An acidic protein surface poses an awkward chemical problem. Its carboxylates are comfortable in water, so a binder that covers them has to offer charges or hydrogen bonds in return. The target here, an IrrE N-terminal-like domain-containing protein from a marine sediment metagenome, presents acidic helices beside a loop containing valine and proline.

Target sequence: MKIKVPPTIKVLSHTYNVRFDTKDLVANGAMGLTRHLHQEIILDGVNVPPSELNQTFLHELLHIVERHFCLKLGDDDIDRISEGMAVVLFDNLGIELDWSGIKEE

Starting antibody Fv: VH: EVQLVESGGGLVQPGGSLRLSCAASGFTFRKFYMSWVRQAPGKGLEWVSLIKKSGSSYYADSVKGRFIISRDNSKNTLYLQMNSLRAEDTAVYYCARNIGFAYFGVWGQGTTVTVSS VL: DIQLTQSPSFLSASVGDRVTITCRASQGIGKLFAWYQQKPGKAPKLLIYGASSLHSGVPSRFSGSGSGTEFKLTISSLQPEDFATYYCQQAYDPSSVTFGQGTRLEIK

Modelled complex:
């Protein structure tokens, strides 16, 4: 099942923009970043294989869920949950993410 | 200064075991994927294993079931447990810090493993 | 496994020459590709990642190009310190990272 990744993600009353931006991410060894104050999800669309891009997206979504539902997961649990959910969604349920709508900025 | 220092190499008989260590300093260790890459004498580079921040890992087919990569984020240390060693495992073993998924941006100096009867 | 084949395997050149090394992948890998330099007795050093991005501290005479199945490393004006072995690498398959066989670059 193909799902087009929307350029915005809405969680409660908060809307986050999804974009690619590799420069700052590579400098810090990161593959993704959630900026709550700017309401952005920034991903590396160039230097990661598709399966890692999908997993990284889940990781960043979990930061948003953690923030706005007042959870205290921490980085270790977010890493493990994003990996586990990637197995369920992409390897078992056959979901494929279509990134064609996300722009490099 | 970012540094990776490998240790634990040596001479071992076929079927034996060794544990390699890589002491990391100068960066936030828990934020990076880490890898082991090896090079047999006079040969090219061969990726061995990769460990994610979470502790989950990937292995080259040539070492699956015999090698175990692990990390201790509280000690800033990467490990490679090598079991059931074979002559073809003879190599210099490098610790590497990954950029993104699997580019190797920082390398240690390597530790030599020799598997010989 | 994605096979990477470098050409040439051996290259002899003079200081000041323009040198190009080619790496060919057995299937399309986008730009998930890197180049490394290794001198005898030393650890490898990352030169280029993402097919064309220069790693920090690498001289601007090094450049990378390509996408899909064919990639090139170019040294625009060869210097004495550039005599080394060069390896290409793919990072497309998360379960099977592979390197090319190497290209040895020596002084003529």
């Amino acid at each position: 099942m193909k799902i087009k990744v929307p350029p915005t993600i809405k969680v409660l009353s908060h809307t986050y923009n999804v974009r690619f931006d590799t420069k700052d991410l590579v400098a810090n060894g990161a593959m993704g970043l959630t900026r709550h104050l700017h309401q952005e999800i920034i991903l590396d669309g160039v230097n990661v294989p598709p399966s890692e891009l999908n997993q990284t997206f889940l990781h960043e979504l979990l930061h948003i869920v953690e923030r706005h539902f007042c959870l205290k997961l921490g980085d270790d649990d977010i890493d493990r949950i994003s990996e586990g959910m990637a197995v369920v969604l992409f390897d078992n349920l056959g979901i494929e993410l279509d990134w064609s709508g996300i722009k490099e900025e | 200064e970012v540094q990776l220092v490998e240790s634990g190499g040596g001479l071992v008989q076929p079927g034996g075991s060794l544990r390699l260590s890589c002491a990391a300093s100068g960066f936030t260790f828990r934020k990076f994927y880490m890898s082991w890459v090896r090079q047999a004498p006079g040969k090219g580079l061969e990726w061995v294993s990769l460990i994610k921040k979470s502790g989950s890992s990937y292995y080259a087919d040539s070492v699956k079931g015999r090698f175990i990569i692990s990390r201790d984020n509280s000690k800033n240390t990467l490990y490679l447990q090598m079991n059931s060693l074979r002559a073809e495992d003879t190599a210099v073993y490098y610790c590497a810090r990954n950029i993104g998924f699997a580019y190797f941006g920082v390398w240690g100096q390597g530790t030599t493993v020799t598997v010989s009867s | 496994d994605i096979q990477l084949t470098q050409s040439p395997s051996f290259l002899s050149a003079s200081v000041g020459d323009r040198v190009t090394i080619t790496c060919r992948a057995s299937q399309g890998i986008g730009k998930l590709f890197a180049w490394y330099q290794q001198k005898p007795g030393k650890a490898p050093k990352l030169l280029i990642y993402g097919a064309s991005s220069l790693h920090s501290g690498v001289p601007s005479r090094f450049s990378g190009s390509g996408s899909g199945t064919e990639f090139k490393l170019t040294i625009s004006s060869l210097q004495p310190e550039d005599f080394a072995t060069y390896y290409c690498q793919q990072a497309y398959d998360p379960s099977s990272v592979t390197f090319g066989q190497g290209t040895r670059l020596e002084i003529k």

All structures here are modeled, so read every effect on binding as a prediction rather than a measurement. Numbering is sequential along each chain. Binder residues are marked heavy or light, and all others belong to the target.

At the outset, heavy Arg30, Lys52 and Lys53 form salt bridges with the target's Asp75, Glu52 and Asp79, respectively. This design is the current lead until a variant outranks it.

## Variant 1

Problem: What do heavy S56H and light L32Q do together?

Solution: Predicted binding is sharply reduced. In the current lead, heavy Ser56 hydrogen-bonds to Glu83, and light Leu32 rests against Asn47, Val48 and Pro49. The variant cannot be placed reliably, so the effects of added bulk and added polarity remain unresolved.

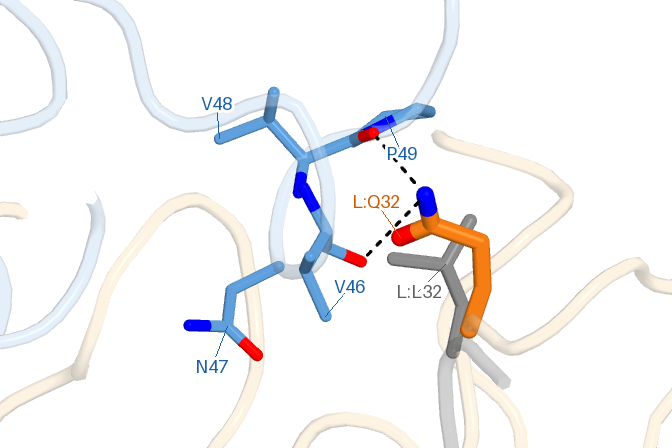
Light L32Q beside target Val46 to Pro49, with the old side chain gray, the new one orange and target residues blue. Dashes in these pictures mark polar contacts in a single prediction; only those that persist from model to model count as bonds in the text.

## Variant 2

Problem: How do heavy S54T and light L32M fare?

Solution: Predicted binding is essentially unchanged, and neither is kept. Heavy Thr54 preserves serine's contacts with Asp79 and Glu83 and also reaches Arg80. Light Met32 gives up packing against Asn47, which instead hydrogen-bonds to the light Gly50 backbone. Gains and losses may cancel.

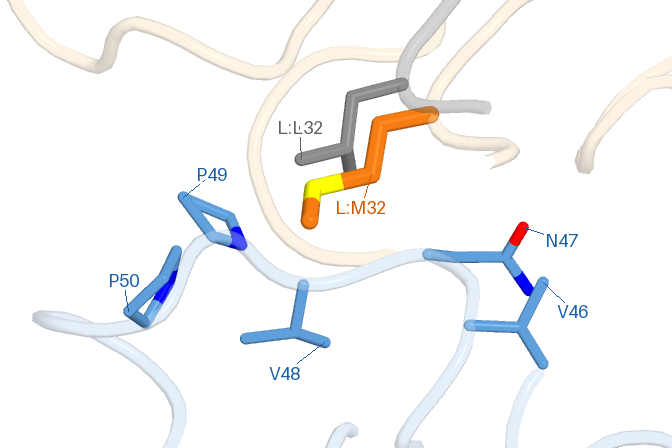
Light L32M with target Val46 to Pro50.

## Variant 3

Problem: Where do heavy Y58D and light Y92W leave the design?

Solution: It ranks about level, so the current lead stays. Heavy position 58 loses only a glancing contact with Glu52. Light Trp92 settles against Pro50, which tyrosine merely brushed, but heavy Lys52 loses its hydrogen bond to Gln55.

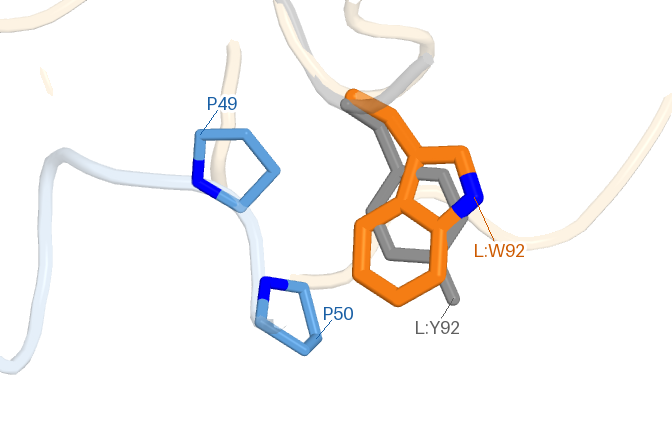
Light Y92W with target Pro49 and Pro50.

## Variant 4

Problem: What follows from heavy F32E and F101Y?

Solution: The pair is disfavored by the calculation. Heavy Phe32 originally lies against Gly29, and heavy Phe101 against Pro49 and Glu52. An extra carboxylate may suit this acidic target poorly, or the new hydroxyl may be hard to bury, but no dependable pose emerges to test either idea.

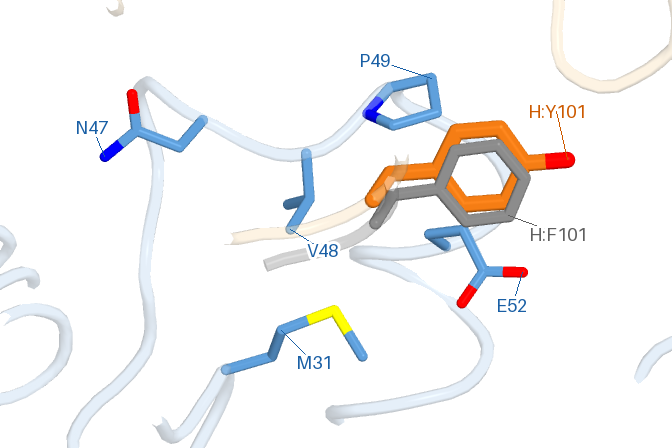
Heavy F101Y with target Met31, Asn47 to Pro49, and Glu52.

## Variant 5

Problem: What about heavy F101L with light Y92G?

Solution: This variant ranks far lower. Both CDR3 loops lose an aromatic ring near Pro49. Flat rings often pack well against proline, which suggests a cause, although the new binding geometry is uncertain.

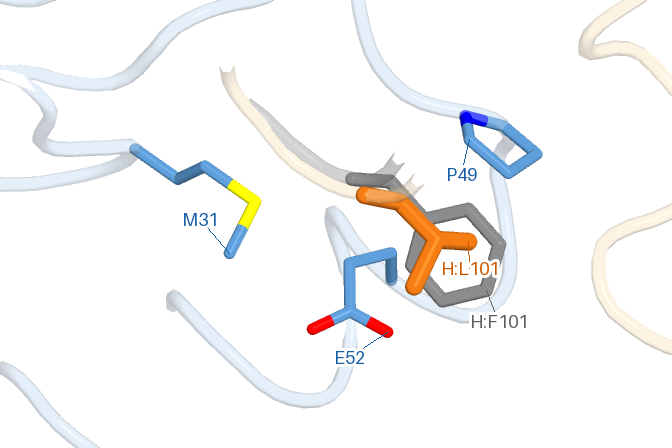
Heavy F101L with target Met31, Pro49 and Glu52.

## Variant 6

Problem: What does heavy S54F do alone?

Solution: Predicted binding is improved, and this becomes the current lead. Serine at this CDR-H2 position touched Asp79 and hydrogen-bonded to Glu83. Phenylalanine spreads across Asp79, Arg80 and Glu83, with its backbone bonding to Glu83. Even charged side chains have carbon stems, and these probably give the ring a surface to lie on.

Contacts shift elsewhere too. Heavy Arg30 and Lys31 gain salt bridges to the target's Asp76, while some packing against Gly29, Met31 and Asn47 disappears.

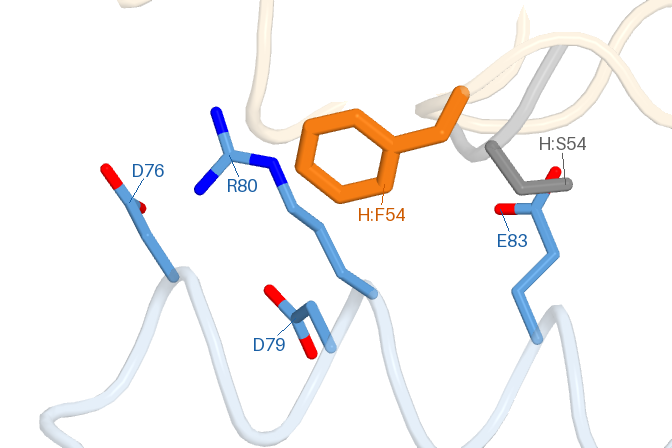
Heavy S54F with target Asp76, Asp79, Arg80 and Glu83, the old binder superimposed on the new pose.

## Variant 7

Problem: How does the design respond to heavy F29V and light A91G?

Solution: It comes out behind in the prediction. Heavy position 29 has no lasting target contact in either form, and light position 91 only grazes Pro49. The contacts do not explain the decline.

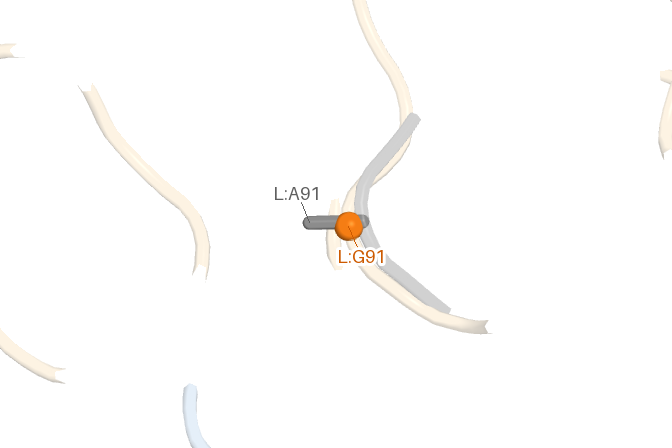
Light A91G, with no target residue near enough to draw.

## Variant 8

Problem: What is the effect of heavy K53T and light L32N?

Solution: Predicted binding is reduced. Heavy Thr53 offers Asp79 a hydrogen bond in place of lysine's salt bridge, and CDR-H2 loses backbone bonds to Glu83. Light Asn32 only skims the loop that leucine packed against. Either loss could be responsible.

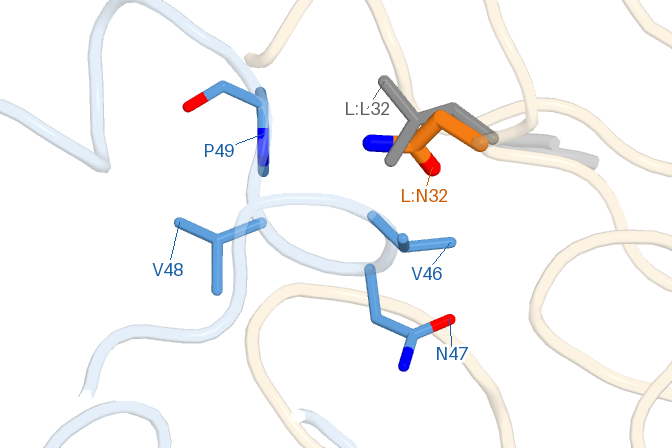
Light L32N with target Val46 to Pro49.

## Variant 9

Problem: What happens with two histidines, heavy Y33H and G55H?

Solution: They are strongly disfavored by the calculation. Heavy Tyr33 hydrogen-bonds to Glu52 and Gln55 in the current lead, and the heavy Gly55 backbone bonds to Glu83. Histidine may be too short for the first role and awkward in the second, but the variant yields no trustworthy pose.

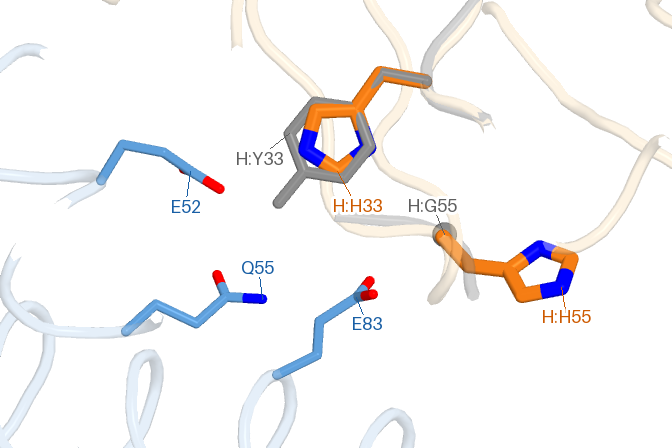
Heavy Y33H and G55H with target Glu52, Gln55 and Glu83, the variant overlaid on the earlier design's pose.

## Variant 10

Problem: How do heavy G100L and light L32V compare with the current lead?

Solution: The pair ranks higher and is carried forward. Heavy Gly100 in CDR-H3 scarcely reached Met31, whereas leucine packs against Met31 and Asn47. The smaller light Val32 still covers Asn47 and Val48. Added nonpolar contact is a plausible cause, though neither mutation is tested alone.

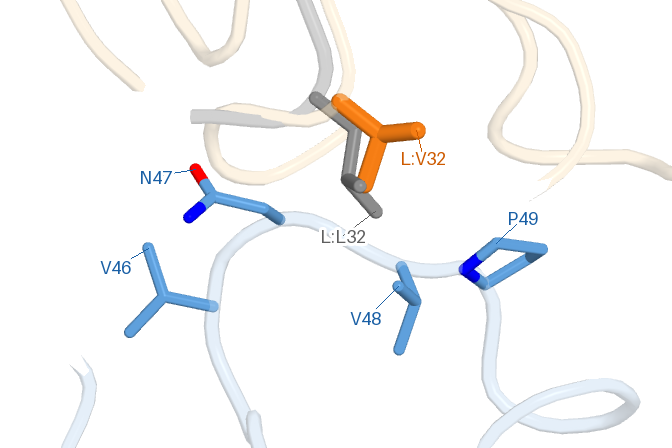
Light L32V with target Val46 to Pro49.

## Variant 11

Problem: What comes of heavy S56A and light G30N?

Solution: They come out ahead in the prediction, and both are kept. Heavy Ala56 loses serine's side-chain hydrogen bond to Glu83 but retains the backbone bond and packing, so the hydroxyl appears dispensable. Light Asn30 brushes Gly45 and Val46, where glycine made no steady contact. Light Lys31 also gains a backbone-to-backbone bond with Val46, and light Pro94 meets Ser51, both of which may help.

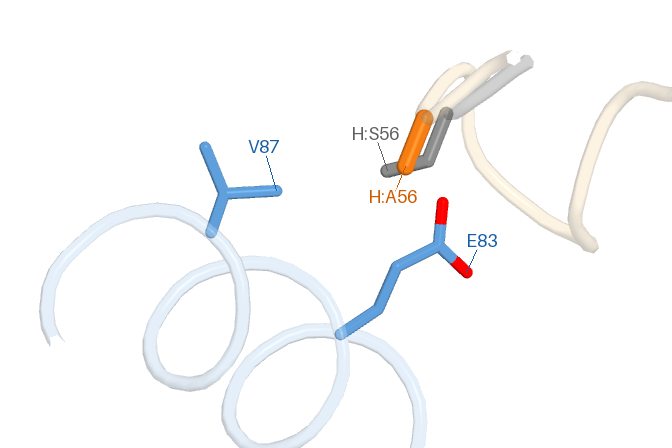
Heavy S56A with target Glu83 and Val87.

## Variant 12

Problem: Where do heavy Y103Q and light Y92L rank?

Solution: They rank far lower. Heavy Gln103 loses tyrosine's hydrogen bond to the Asn47 backbone, and light Leu92 loses the packing against Pro50. Hydrogen bonds from the heavy chain to Gln55 and Glu83 also vanish, so the cost may be spread across the interface.

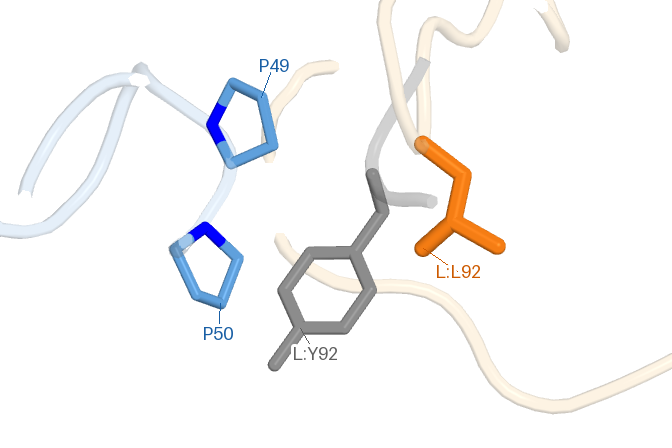
Light Y92L with target Pro49 and Pro50.

## Variant 13

Problem: What about heavy Y103N with light A91S?

Solution: This combination is favored by the calculation and becomes the current lead. Heavy Asn103 gives up the Asn47 bond without replacing it, and light Ser91 grazes Pro49 just as alanine did. These contacts leave the gain unexplained, but they suggest that losing this bond was not the main trouble in variant 12.

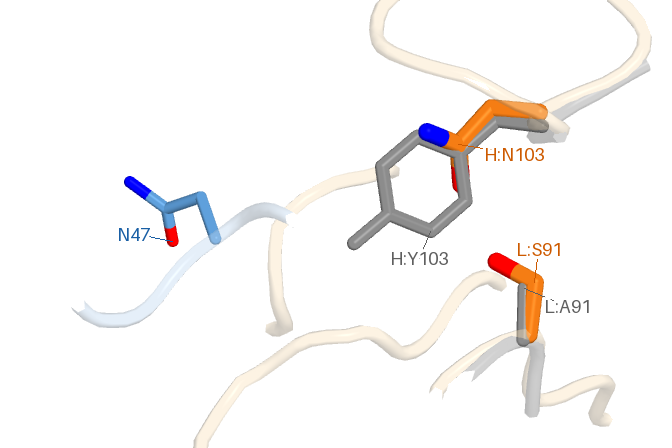
Heavy Y103N and light A91S with target Asn47.

## Variant 14

Problem: How do heavy F54Y and light V32L perform?

Solution: Predicted binding is reduced. Heavy Tyr54 stays against Asp79 and Arg80 but no longer packs against Glu83. Light Leu32 touches the same residues as valine, yet light Lys31 loses its bond to Val46 and light Tyr92 leaves Pro50. The longer leucine may nudge its neighbors out of place.

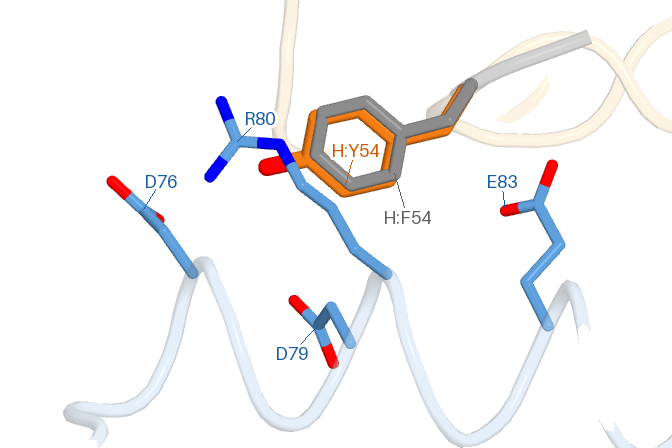
Heavy F54Y with target Asp76, Asp79, Arg80 and Glu83.

## Variant 15

Problem: What results from heavy F54L and light S91G?

Solution: The variant falls far behind in the prediction. Heavy Leu54 covers Asp76, Asp79 and Arg80 but lacks phenylalanine's contacts with Glu83, and heavy Tyr33 loses contacts with Glu52 and Gln55. Light position 91 still hardly reaches Pro49, although glycine there could loosen its loop.

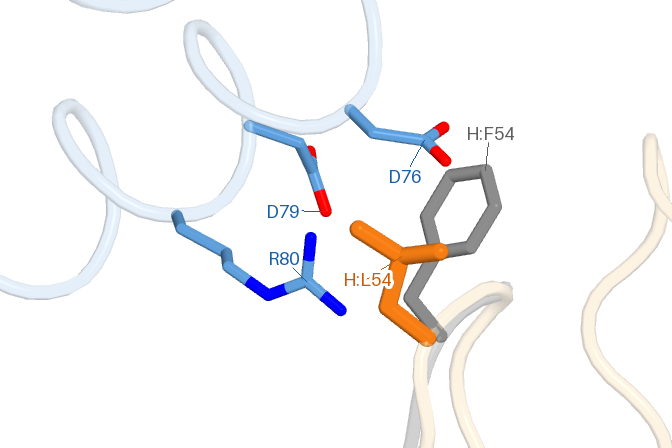
Heavy F54L with target Asp76, Asp79 and Arg80, the old binder superimposed on the new pose.

## Variant 16

Problem: What do light V32L and Y92I do together?

Solution: Predicted binding is greatly reduced. Light Ile92 only brushes Pro50, where tyrosine packed, and heavy Leu100 leaves Met31. Light Leu32 keeps valine's contacts, but the bond from light Lys31 to Val46 disappears again, hinting that it depends on the smaller neighbor.

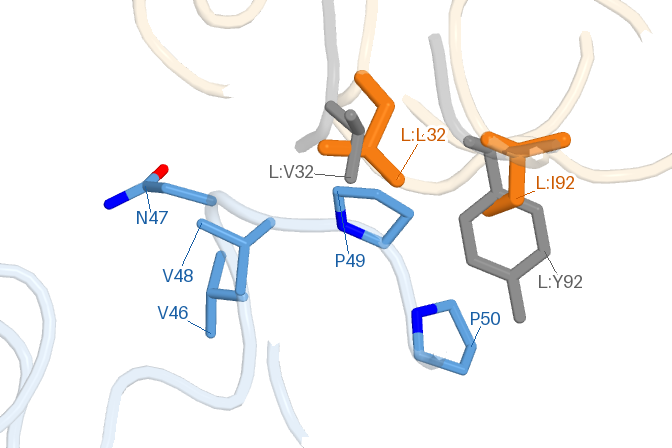
Light V32L and Y92I with target Val46 to Pro50.

## Variant 17

Problem: How does heavy G55R fare alone?

Solution: It ranks lower and is dropped. The backbone bond to Glu83 survives, but arginine gains no salt bridge despite the acidic surroundings. No lost contact explains the result; this turn may simply prefer glycine's conformational freedom.

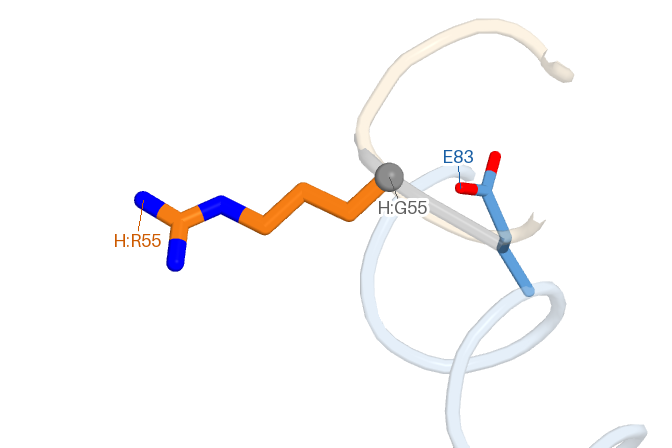
Heavy G55R with target Glu83.

## The resulting design

Variant 13 is the best overall, ranking far above the start in predicted binding. It carries heavy S54F, S56A, G100L and Y103N, plus light G30N, L32V and A91S.

Final sequence: VH: EVQLVESGGGLVQPGGSLRLSCAASGFTFRKFYMSWVRQAPGKGLEWVSLIKKFGASYYADSVKGRFIISRDNSKNTLYLQMNSLRAEDTAVYYCARNILFANFGVWGQGTTVTVSS VL: DIQLTQSPSFLSASVGDRVTITCRASQGINKVFAWYQQKPGKAPKLLIYGASSLHSGVPSRFSGSGSGTEFKLTISSLQPEDFATYYCQQSYDPSSVTFGQGTRLEIK

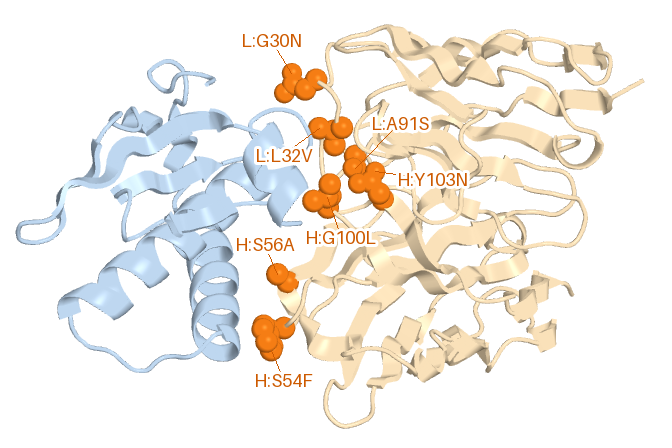
The final complex, with the target pale blue, the binder pale orange and side chains that differ from the start as orange spheres.

## What this target wants

Against the acidic helices, the predictions favor well-placed polar partners: heavy Lys52 and heavy Tyr33 for Glu52 and Gln55, heavy Lys53 for Asp79, and heavy Arg30 for Asp76. The backbone of heavy positions 53 to 56 holds Glu83, with small residues preferred at heavy 55 and 56. Phenylalanine at heavy 54 is the only gain traced to a single mutation.

Around the target's loops, they favor nonpolar packing: heavy Leu100 on Met31, a compact light Val32 against Asn47 to Pro49, and a backbone bond from light Lys31 to Val46. Aromatic rings suit the prolines, with heavy Phe101 on Pro49 and tyrosine, or perhaps tryptophan, at light 92 on Pro50.

The calculations argue against polar amides at light 32, nonaromatic residues at light 92, glycine at light 91, bulk at heavy 55 or 56, and replacing heavy Tyr33, Lys53, Phe54 or Phe101. Most of these warnings come from paired mutations, so the blame on any one position is tentative.